# Mutating a minibinder against universal stress protein UspA

The target is universal stress protein UspA from Streptomycetaceae.

Target sequence: MGIVIWIAEGTWPACVDAARERARDDEELTLAHVTDPAPAQAAHAVFGGLLGRGRAGRDPGARLEELSATAAGELLDAAARRLGRPARRRELSGRVEREIVRAAEGADLLVCARDGDRERLGPHSLGPATRFVVDHAPCPVLLVWPQAAPDVDSLPEPPPKPPGPHHPPPGPPPPEPPHRPGPPPPPPAAPGV

Starting binder sequence: MEYELVWEFEDGEEIVLTINPTKVSIRKEDGYIDLEAINEDGETYRARIPAEYLKDIYLRPAQ

Structure prediction before any mutation:
Amino acid sequence: MGIVIWIAEGTWPACVDAARERARDDEELTLAHVTDPAPAQAAHAVFGGLLGRGRAGRDPGARLEELSATAAGELLDAAARRLGRPARRRELSGRVEREIVRAAEGADLLVCARDGDRERLGPHSLGPATRFVVDHAPCPVLLVWPQAAPDVDSLPEPPPKPPGPHHPPPGPPPPEPPHRPGPPPPPPAAPGV
Amino acid sequence: MEYELVWEFEDGEEIVLTINPTKVSIRKEDGYIDLEAINEDGETYRARIPAEYLKDIYLRPAQ
């Protein structure tokens, strides 16, 4: 059904660019934005719960909904302009990670960004919502950096190896053997045997 | 006690709620305004609102 482009503040330009560069001329493009309704819903509850016996004011939750809708529209307009070709627009509301997974149903590709740590390679490059989407999307995912990718020297150290398969619970460690590299690169190690 | 909870929006509009809370806590941190309020019945209400929509939320005594 085409390419779904996840439009979010701070990451959408890279997603749009990646989709534009990779889409065939006959592919259908969708710009998907998710509004989190929780702030407005909470403001509605404050309004309803704290309004005293005095005069009622306007509901600030309703104003937040209006401002959120305006912001979503402006973001989608900017994304459409940058994309520079026809695309469908989907304005979604709910938990962002779940709504994007729904929007990806039947898609040929979902484009999303590493919205977490942008200075280091590693698992923290994904924010929690993006990690959920990558884990659960029912289609191929193109995952992009919002800006230039971090240097390869930022790779995290590998996890420590577990103790060897025959090491029991704690006791004195065995003496270290003489350096005998395995075959890595096989074999550039200089054995002392 | 009667207070006005003022919601000041970035476009200059204000929404003013007259309330009788037992507690109101307003925190302004890291691009958000966090509001916690407890009504007369002890029920807690919370809102975490991106500051890009709001200039301020504050309390003042009712007239």
């Amino acid at each position: 059904m085409g390419i779904v482009i996840w439009i979010a503040e701070g990451t959408w330009p890279a997603c749009v660019d990646a989709a534009r560069e990779r889409a065939r001329d006959d592919e259908e493009l969708t710009l998907a934005h998710v509004t989190d309704p929780a702030p407005a819903q909470a403001a509605h509850a404050v309004f309803g719960g704290l309004l005293g016996r005095g005069r009622a004011g306007r509901d600030p939750g309703a104003r937040l909904e209006e401002l959120s809708a305006t912001a979503a529209g402006e973001l989608l307009d900017a994304a459409a302009r940058r994309l520079g070709r026809p695309a469908r627009r989907r304005e979604l509301s709910g938990r962002v990670e779940r709504e994007i997974v729904r929007a990806a149903e039947g898609a040929d590709l979902l484009v999303c960004a590493r919205d977490g740590d942008r200075e280091r390679l590693g698992p923290h490059s994904l924010g929690p919502a993006t990690r959920f989407v990558v884990d659960h999307a029912p289609c191929p995912v193109l995952l992009v950096w919002p800006q230039a990718a971090p240097d390869v020297d930022s790779l995290p150290e590998p996890p420590p190896k577990p103790p060897g398969p025959h090491h029991p619970p704690p006791g004195p460690p065995p003496p270290e053997p003489p350096h005998r590299p395995g075959p890595p690169p096989p074999p550039p190690a200089a054995p002392g045997v | 006690m009667e207070y006005e909870l003022v919601w000041e929006f970035e476009d200059g509009e204000e929404i003013v709620l007259t309330i009788n809370p037992t507690k109101v806590s307003i925190r302004k941190e890291d691009g958000y305004i966090d509001l916690e309020a407890i009504n007369e019945d002890g029920e807690t209400y919370r809102a975490r609102i991106p500051a890009e929509y709001l200039k301020d939320i504050y309390l003042r005594p009712a007239q």

All structures and binding effects here are computed rather than measured, and they may be mistaken.

## F9K

The starting binder is the first reference, the design to beat. Its F9, on strand 1, rests against target P60, R63, L64 and L67. With lysine there, predicted affinity decreases sharply, and no reliable pose emerges. This largely nonpolar patch probably cannot accommodate a charge in place of the ring.

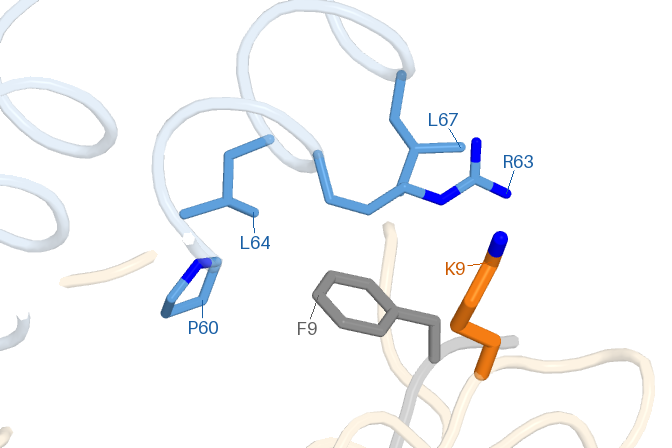
F9K overlaid on the reference pose, with the old side chain gray, the new one orange and target P60, R63, L64 and L67 blue. Here and below, any dashes link polar atoms that lie close in one sampled model; the description keeps to bonds found in a majority of the models.

## F9D + T18Q + I38L + R46L

F9 now becomes aspartate, alongside mutations at T18 and I38, which graze the target around L50, and R46, which grazes target A42. This candidate is predicted to bind far more weakly and cannot be placed confidently. A charge at position 9 could again be enough, although the other mutations may contribute.

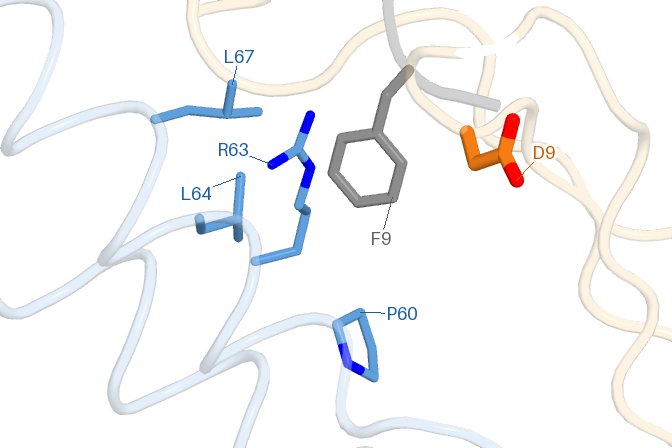
F9D overlaid on the reference pose beside target P60, R63, L64 and L67.

## E13K + I15L + N20G + Y45R

Binder E13 forms salt bridges with target R58 and R63, I15 lies against both, and N20 skims the target's L50 loop. Binder Y45 covers target A45, V46, G49 and L50. The combination is predicted to be very damaging, leaving the pose uncertain. Lysine facing arginines and arginine facing a nonpolar surface are both plausible causes.

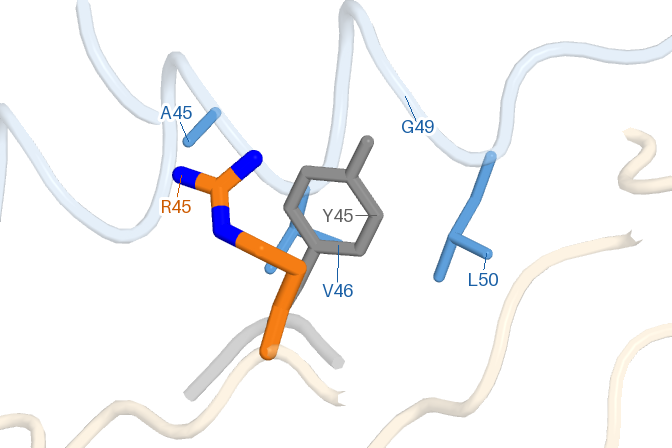
Y45R overlaid on the reference pose beside target A45, V46, G49 and L50.

## I19W

I19, on binder strand 2, leans on target L50. Substituting tryptophan greatly decreases predicted affinity. No dependable complex is modelled, perhaps because the indole is too bulky for this site.

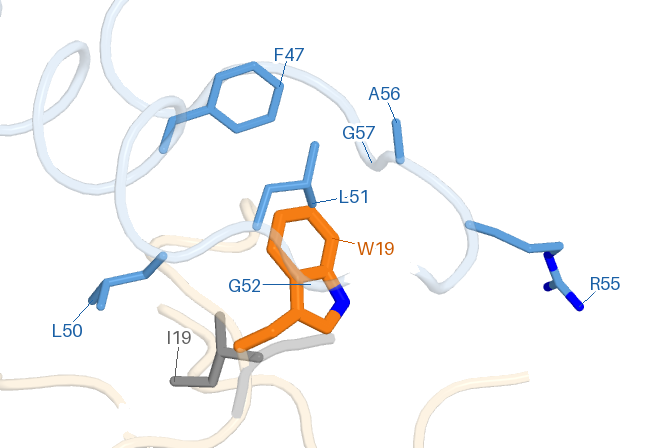
I19W overlaid on the reference pose near target F47, L50, L51 and G52.

## L17Q

On the same strand, L17 contacts target F47 and P60. The glutamine candidate is predicted to bind more tightly and becomes the reference. Q17 gives up P60 but stays against F47 and hydrogen-bonds to its backbone. The amide likely helps by satisfying a main-chain group that leucine cannot.

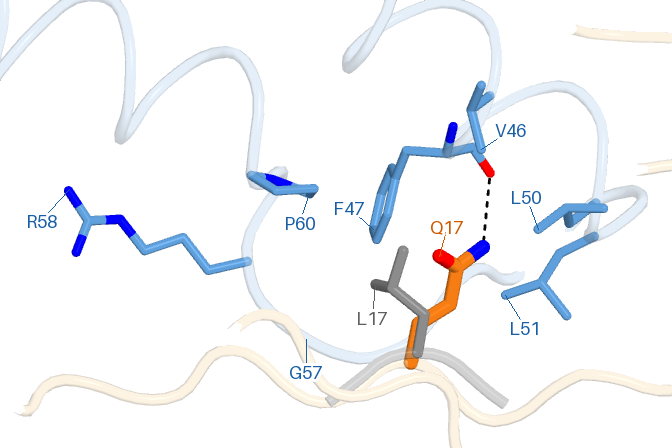
L17Q among target V46, F47, L50 and P60.

## I19V + E52Q + Y53F

Binder I19 touches target L50. In a binder loop, E52 has no lasting partner, while Y53 meets target L64, L67 and S68. Predicted affinity increases, and all three mutations are carried forward. V19 keeps L50, Q52 brushes target A71, and F53 adds A71 to the tyrosine's contacts. Losing the hydroxyl may seat the ring better on the helix, though no mutation is tested alone.

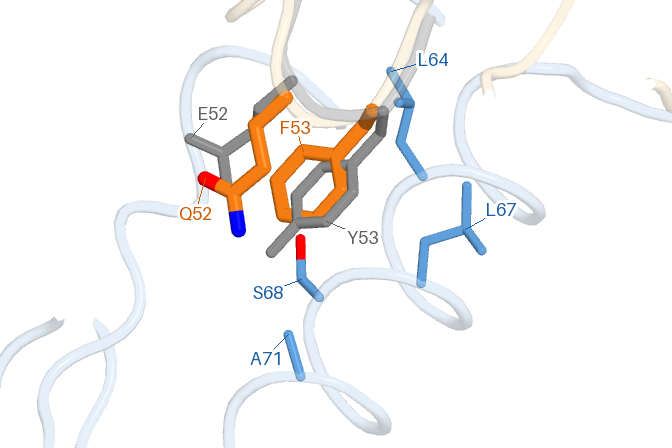
Y53F and E52Q beside target L64, L67, S68 and A71.

## L5I + I38W + I49M

Binder L5 grazes target V46 and L50, I38 grazes L50, and I49 on strand 5 spans target P39 and L64. Together, the mutations are predicted to be very harmful. M49 loses L64 and the binder shifts. Its E2 gains a salt bridge to target R53, but its N39 and Y45 lose contacts around target V46 and G49. The altered side-chain shapes may disturb the fit of the whole sheet.

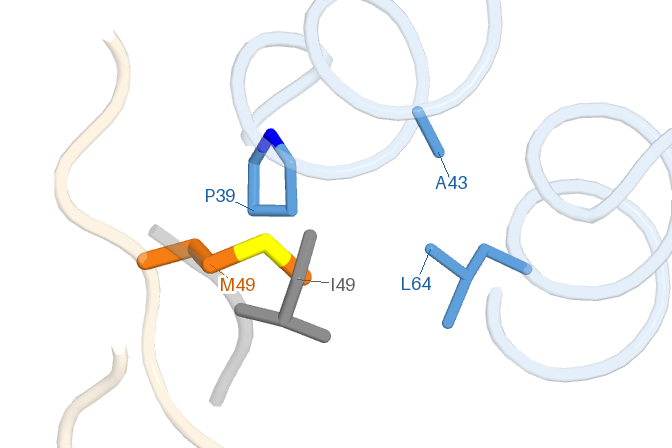
I49M beside target P39, A43 and L64.

## L5Y + I15A + A47K

Besides the lightly engaged L5, this candidate changes I15, which lies on target R58, P60 and R63, and A47, which meets target A42. Predicted affinity decreases steeply, with no trustworthy pose. Alanine may leave a gap at position 15, while lysine may crowd a site that suits a methyl group.

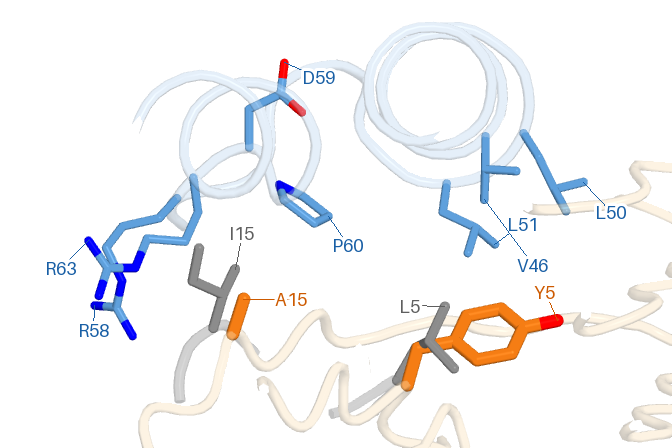
I15A and L5Y with target V46, L50, R58, P60 and R63.

## N20R

Binder loop residue N20 has no persistent target contact in the reference. Arginine is predicted to be tolerated, with essentially no change, and is not retained. It only brushes target L50, apparently too lightly to matter.

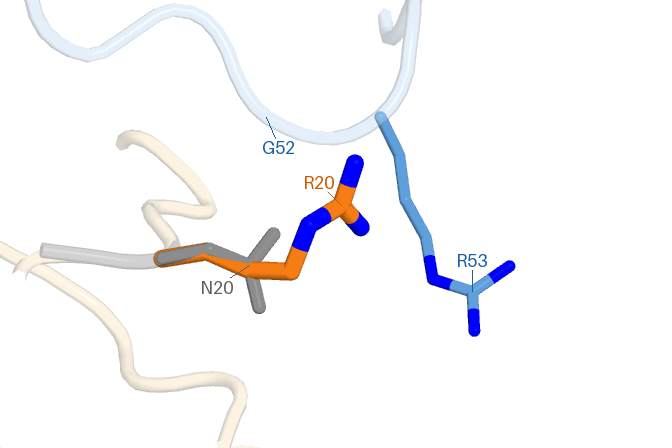
N20R near target G52 and R53.

## E13R

E13, on binder strand 2, pairs with target R58 and R63. With its charge reversed, the candidate is predicted to bind more weakly. R13 still lies against R63, but the salt bridges give way to neighboring positive charges. Charge complementarity therefore seems to be glutamate's main contribution.

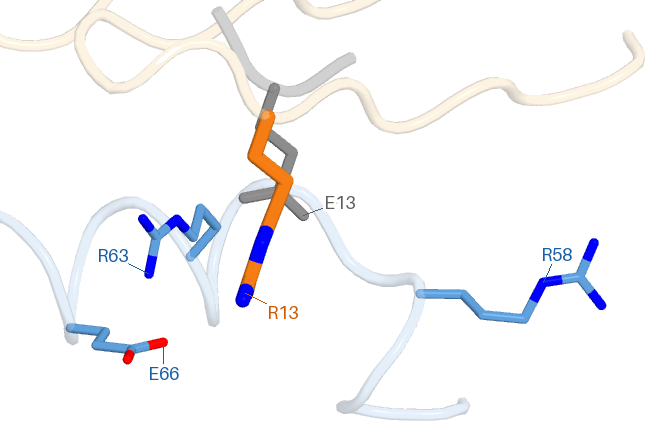
E13R beside target R58, R63 and E66.

## L5K + D11W + E13A + N39L

Binder D11 and E13 both form salt bridges with target R63, and E13 also reaches R58. Binder N39 hydrogen-bonds to the target's G49 backbone, while L5 makes only glancing contact. Replacing all four is predicted to be severely damaging. The pose is unresolved, plausibly because the new side chains cannot supply those polar interactions.

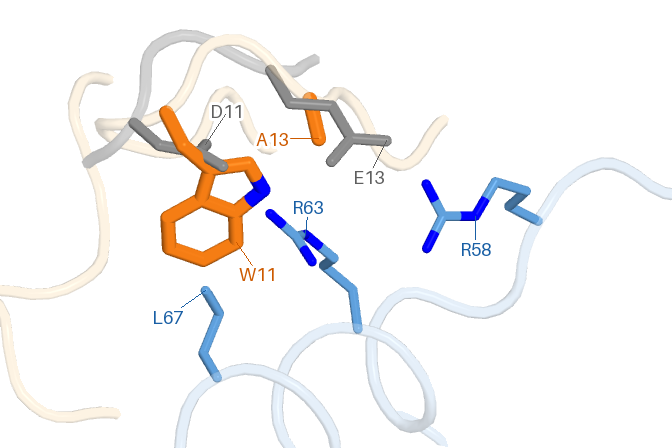
D11W and E13A overlaid on the reference pose near target R58, R63 and L67.

## E13R + L35Y + Q52M

The reversal at E13 returns with mutations at L35, which rests on target V46, and Q52, which skims target A71. Much weaker binding is predicted, without a credible pose. Since E13R alone costs less, the others probably add harm, perhaps through tyrosine crowding V46.

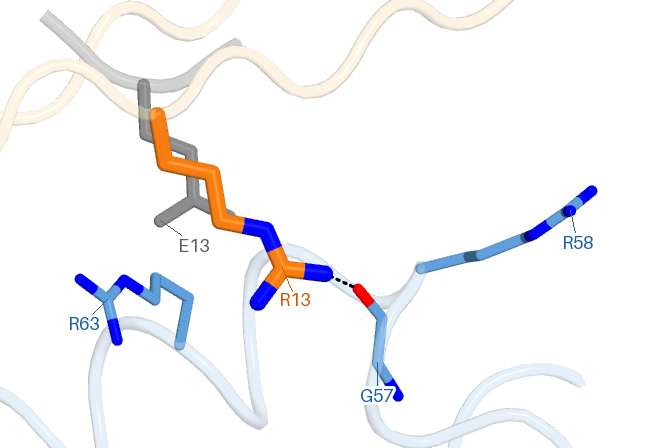
E13R near target G57, R58 and R63.

## L5Y + I15M + N20T + F53K

Binder L5 and N20 make little or no contact, whereas I15 sits by target P60 and F53 covers the target helix from L64 to A71. Predicted affinity decreases greatly. M15 preserves its contacts and Y5 reaches target L51, but K53 holds only L67. Binder Q17 loses its hydrogen bond and I49 its packing, so removing the ring may loosen the wider interface.

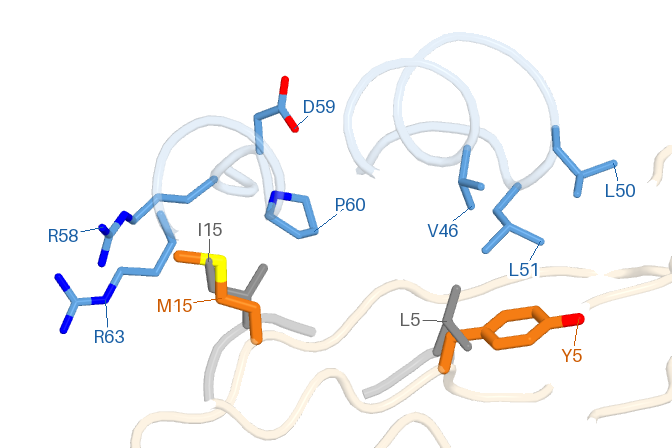
I15M and L5Y with target L50, L51, R58, P60 and R63.

## Y45L + P50D + F53I

Binder Y45 covers target A45, V46 and G49, binder P50 meets target P39, and F53 lies along the helix bearing target L64. This set is predicted to be highly harmful. Binder L45 contacts target A42, V46 and L50, but D50 disengages and I53 keeps only target L67 and S68. Reduced nonpolar coverage is a likely explanation.

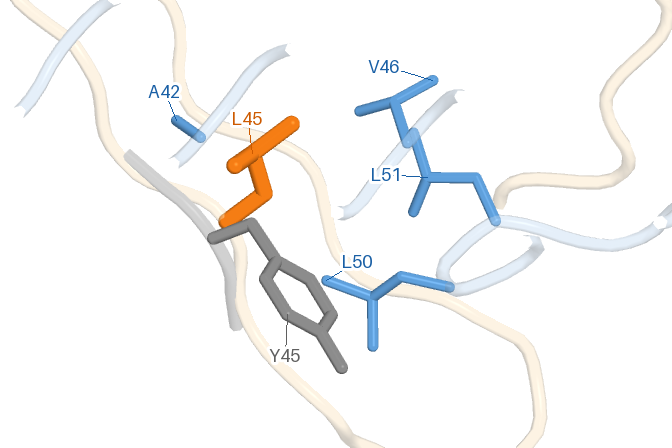
Y45L, with the old binder overlaid on the new pose, near target A42, V46, L50 and L51.

## W7F + N39L + R46F

W7, on binder strand 1, bridges target A43, V46 and P60. Binder N39 bonds to target G49, and R46 grazes target A42. The candidate is predicted to bind much more weakly. In a shifted pose, F7 retains only P60, the hydrogen bonds from binder positions 17 and 39 vanish, and binder I49 disengages. Either the smaller ring or the missing amide could be responsible.

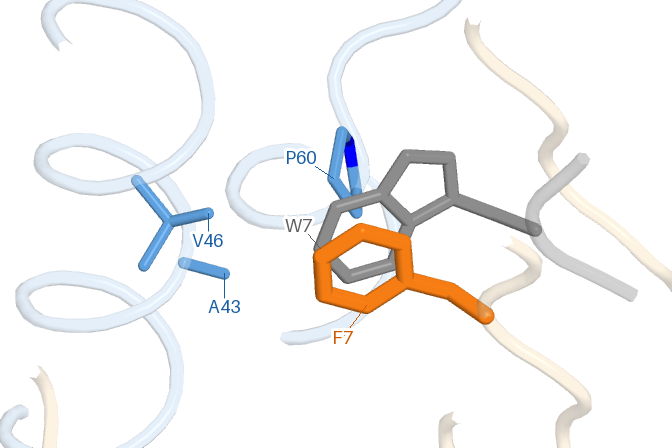
W7F beside target A43, V46 and P60.

## E8V + N20R + P21V + L54M

Binder E8, N20 and L54 lack stable target contacts, and P21 just reaches target L50. The combination is predicted to be advantageous and becomes the reference. V21 now packs against L50, while R20 forms a backbone-to-backbone hydrogen bond with it and lies on target G52, despite the nearby positive charge of target R53. Binder E2 bonds to the R53 backbone, M54 brushes target L64, and V8 stays unengaged. As N20R alone is neutral, replacing proline may free the loop to pair with the target.

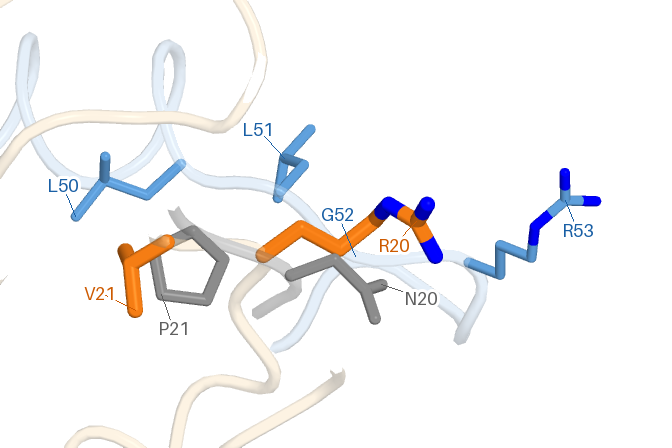
N20R and P21V beside target L50, L51, G52 and R53.

## E2W + V19E + P50Y + F53I

Binder E2 engages target G52 and R53, while V19, P50 and F53 meet target L50, P39 and the L64 helix, respectively. A large decrease in predicted affinity follows, and no convincing pose is found. A carboxylate against L50 is one likely cause, as is losing the ring at position 53.

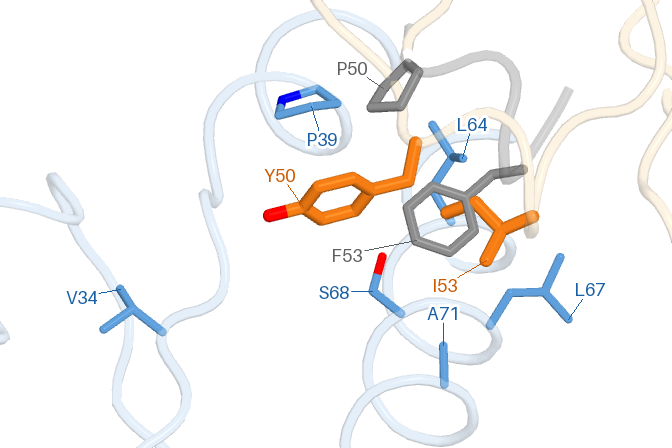
F53I and P50Y with target P39, L64, L67, S68 and A71.

## E2Q + F9L + A37L

Binder E2 holds the target loop at R53, F9 spans target P60, R63, L64 and L67, and A37 touches target L50. These mutations are predicted to be harmful. Q2 lets go, L9 loses P60 and L64, and L37 keeps L50. The hydrogen bond to target G49 passes from binder N39 to Y45. Leucine may underfill the F9 site, although its effect is not isolated.

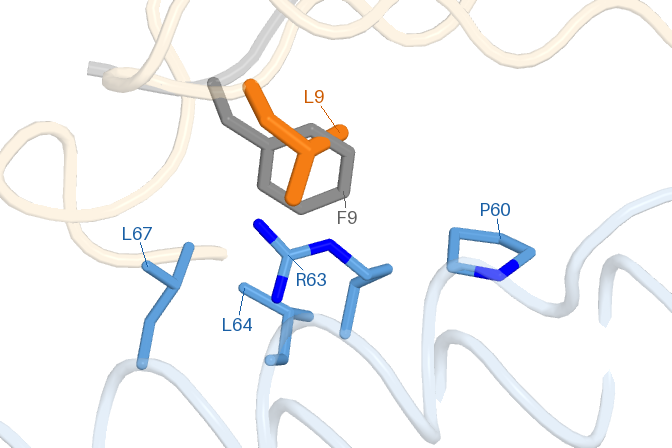
F9L beside target P60, R63, L64 and L67.

## L17Q + I19V + E52Q + Y53F + E8V + N20R + P21V + L54M

The best design carries these mutations and is predicted to bind far more tightly than the starting binder.

Final sequence: MEYELVWVFEDGEEIVQTVRVTKVSIRKEDGYIDLEAINEDGETYRARIPAQFMKDIYLRPAQ

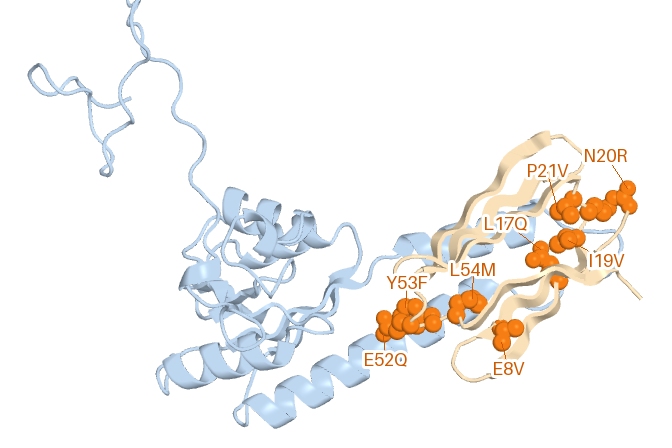
The final complex, with the target pale blue, the binder pale orange and the mutated side chains as orange spheres.

The predictions favor a broad nonpolar face against the target's helices. Binder aromatics W7, F9, Y45 and F53 carry it, supported by I15, L35, I49, P50 and a small A47. Compact side chains at binder positions 19, 21 and 37 suit target L50.

The favored polar groups have specific partners. Binder acids D11 and E13 face target R63, with E13 also reaching R58. The amides of binder Q17 and N39 bond to the target backbone at F47 and G49, and the main chain of binder T18 and R20 pairs with target G52 and L50.

Single mutations argue against lysine at binder position 9, a positive charge at 13 and great bulk at 19. Less directly, the combinations argue against shrinking the aromatics or placing charges on the nonpolar face.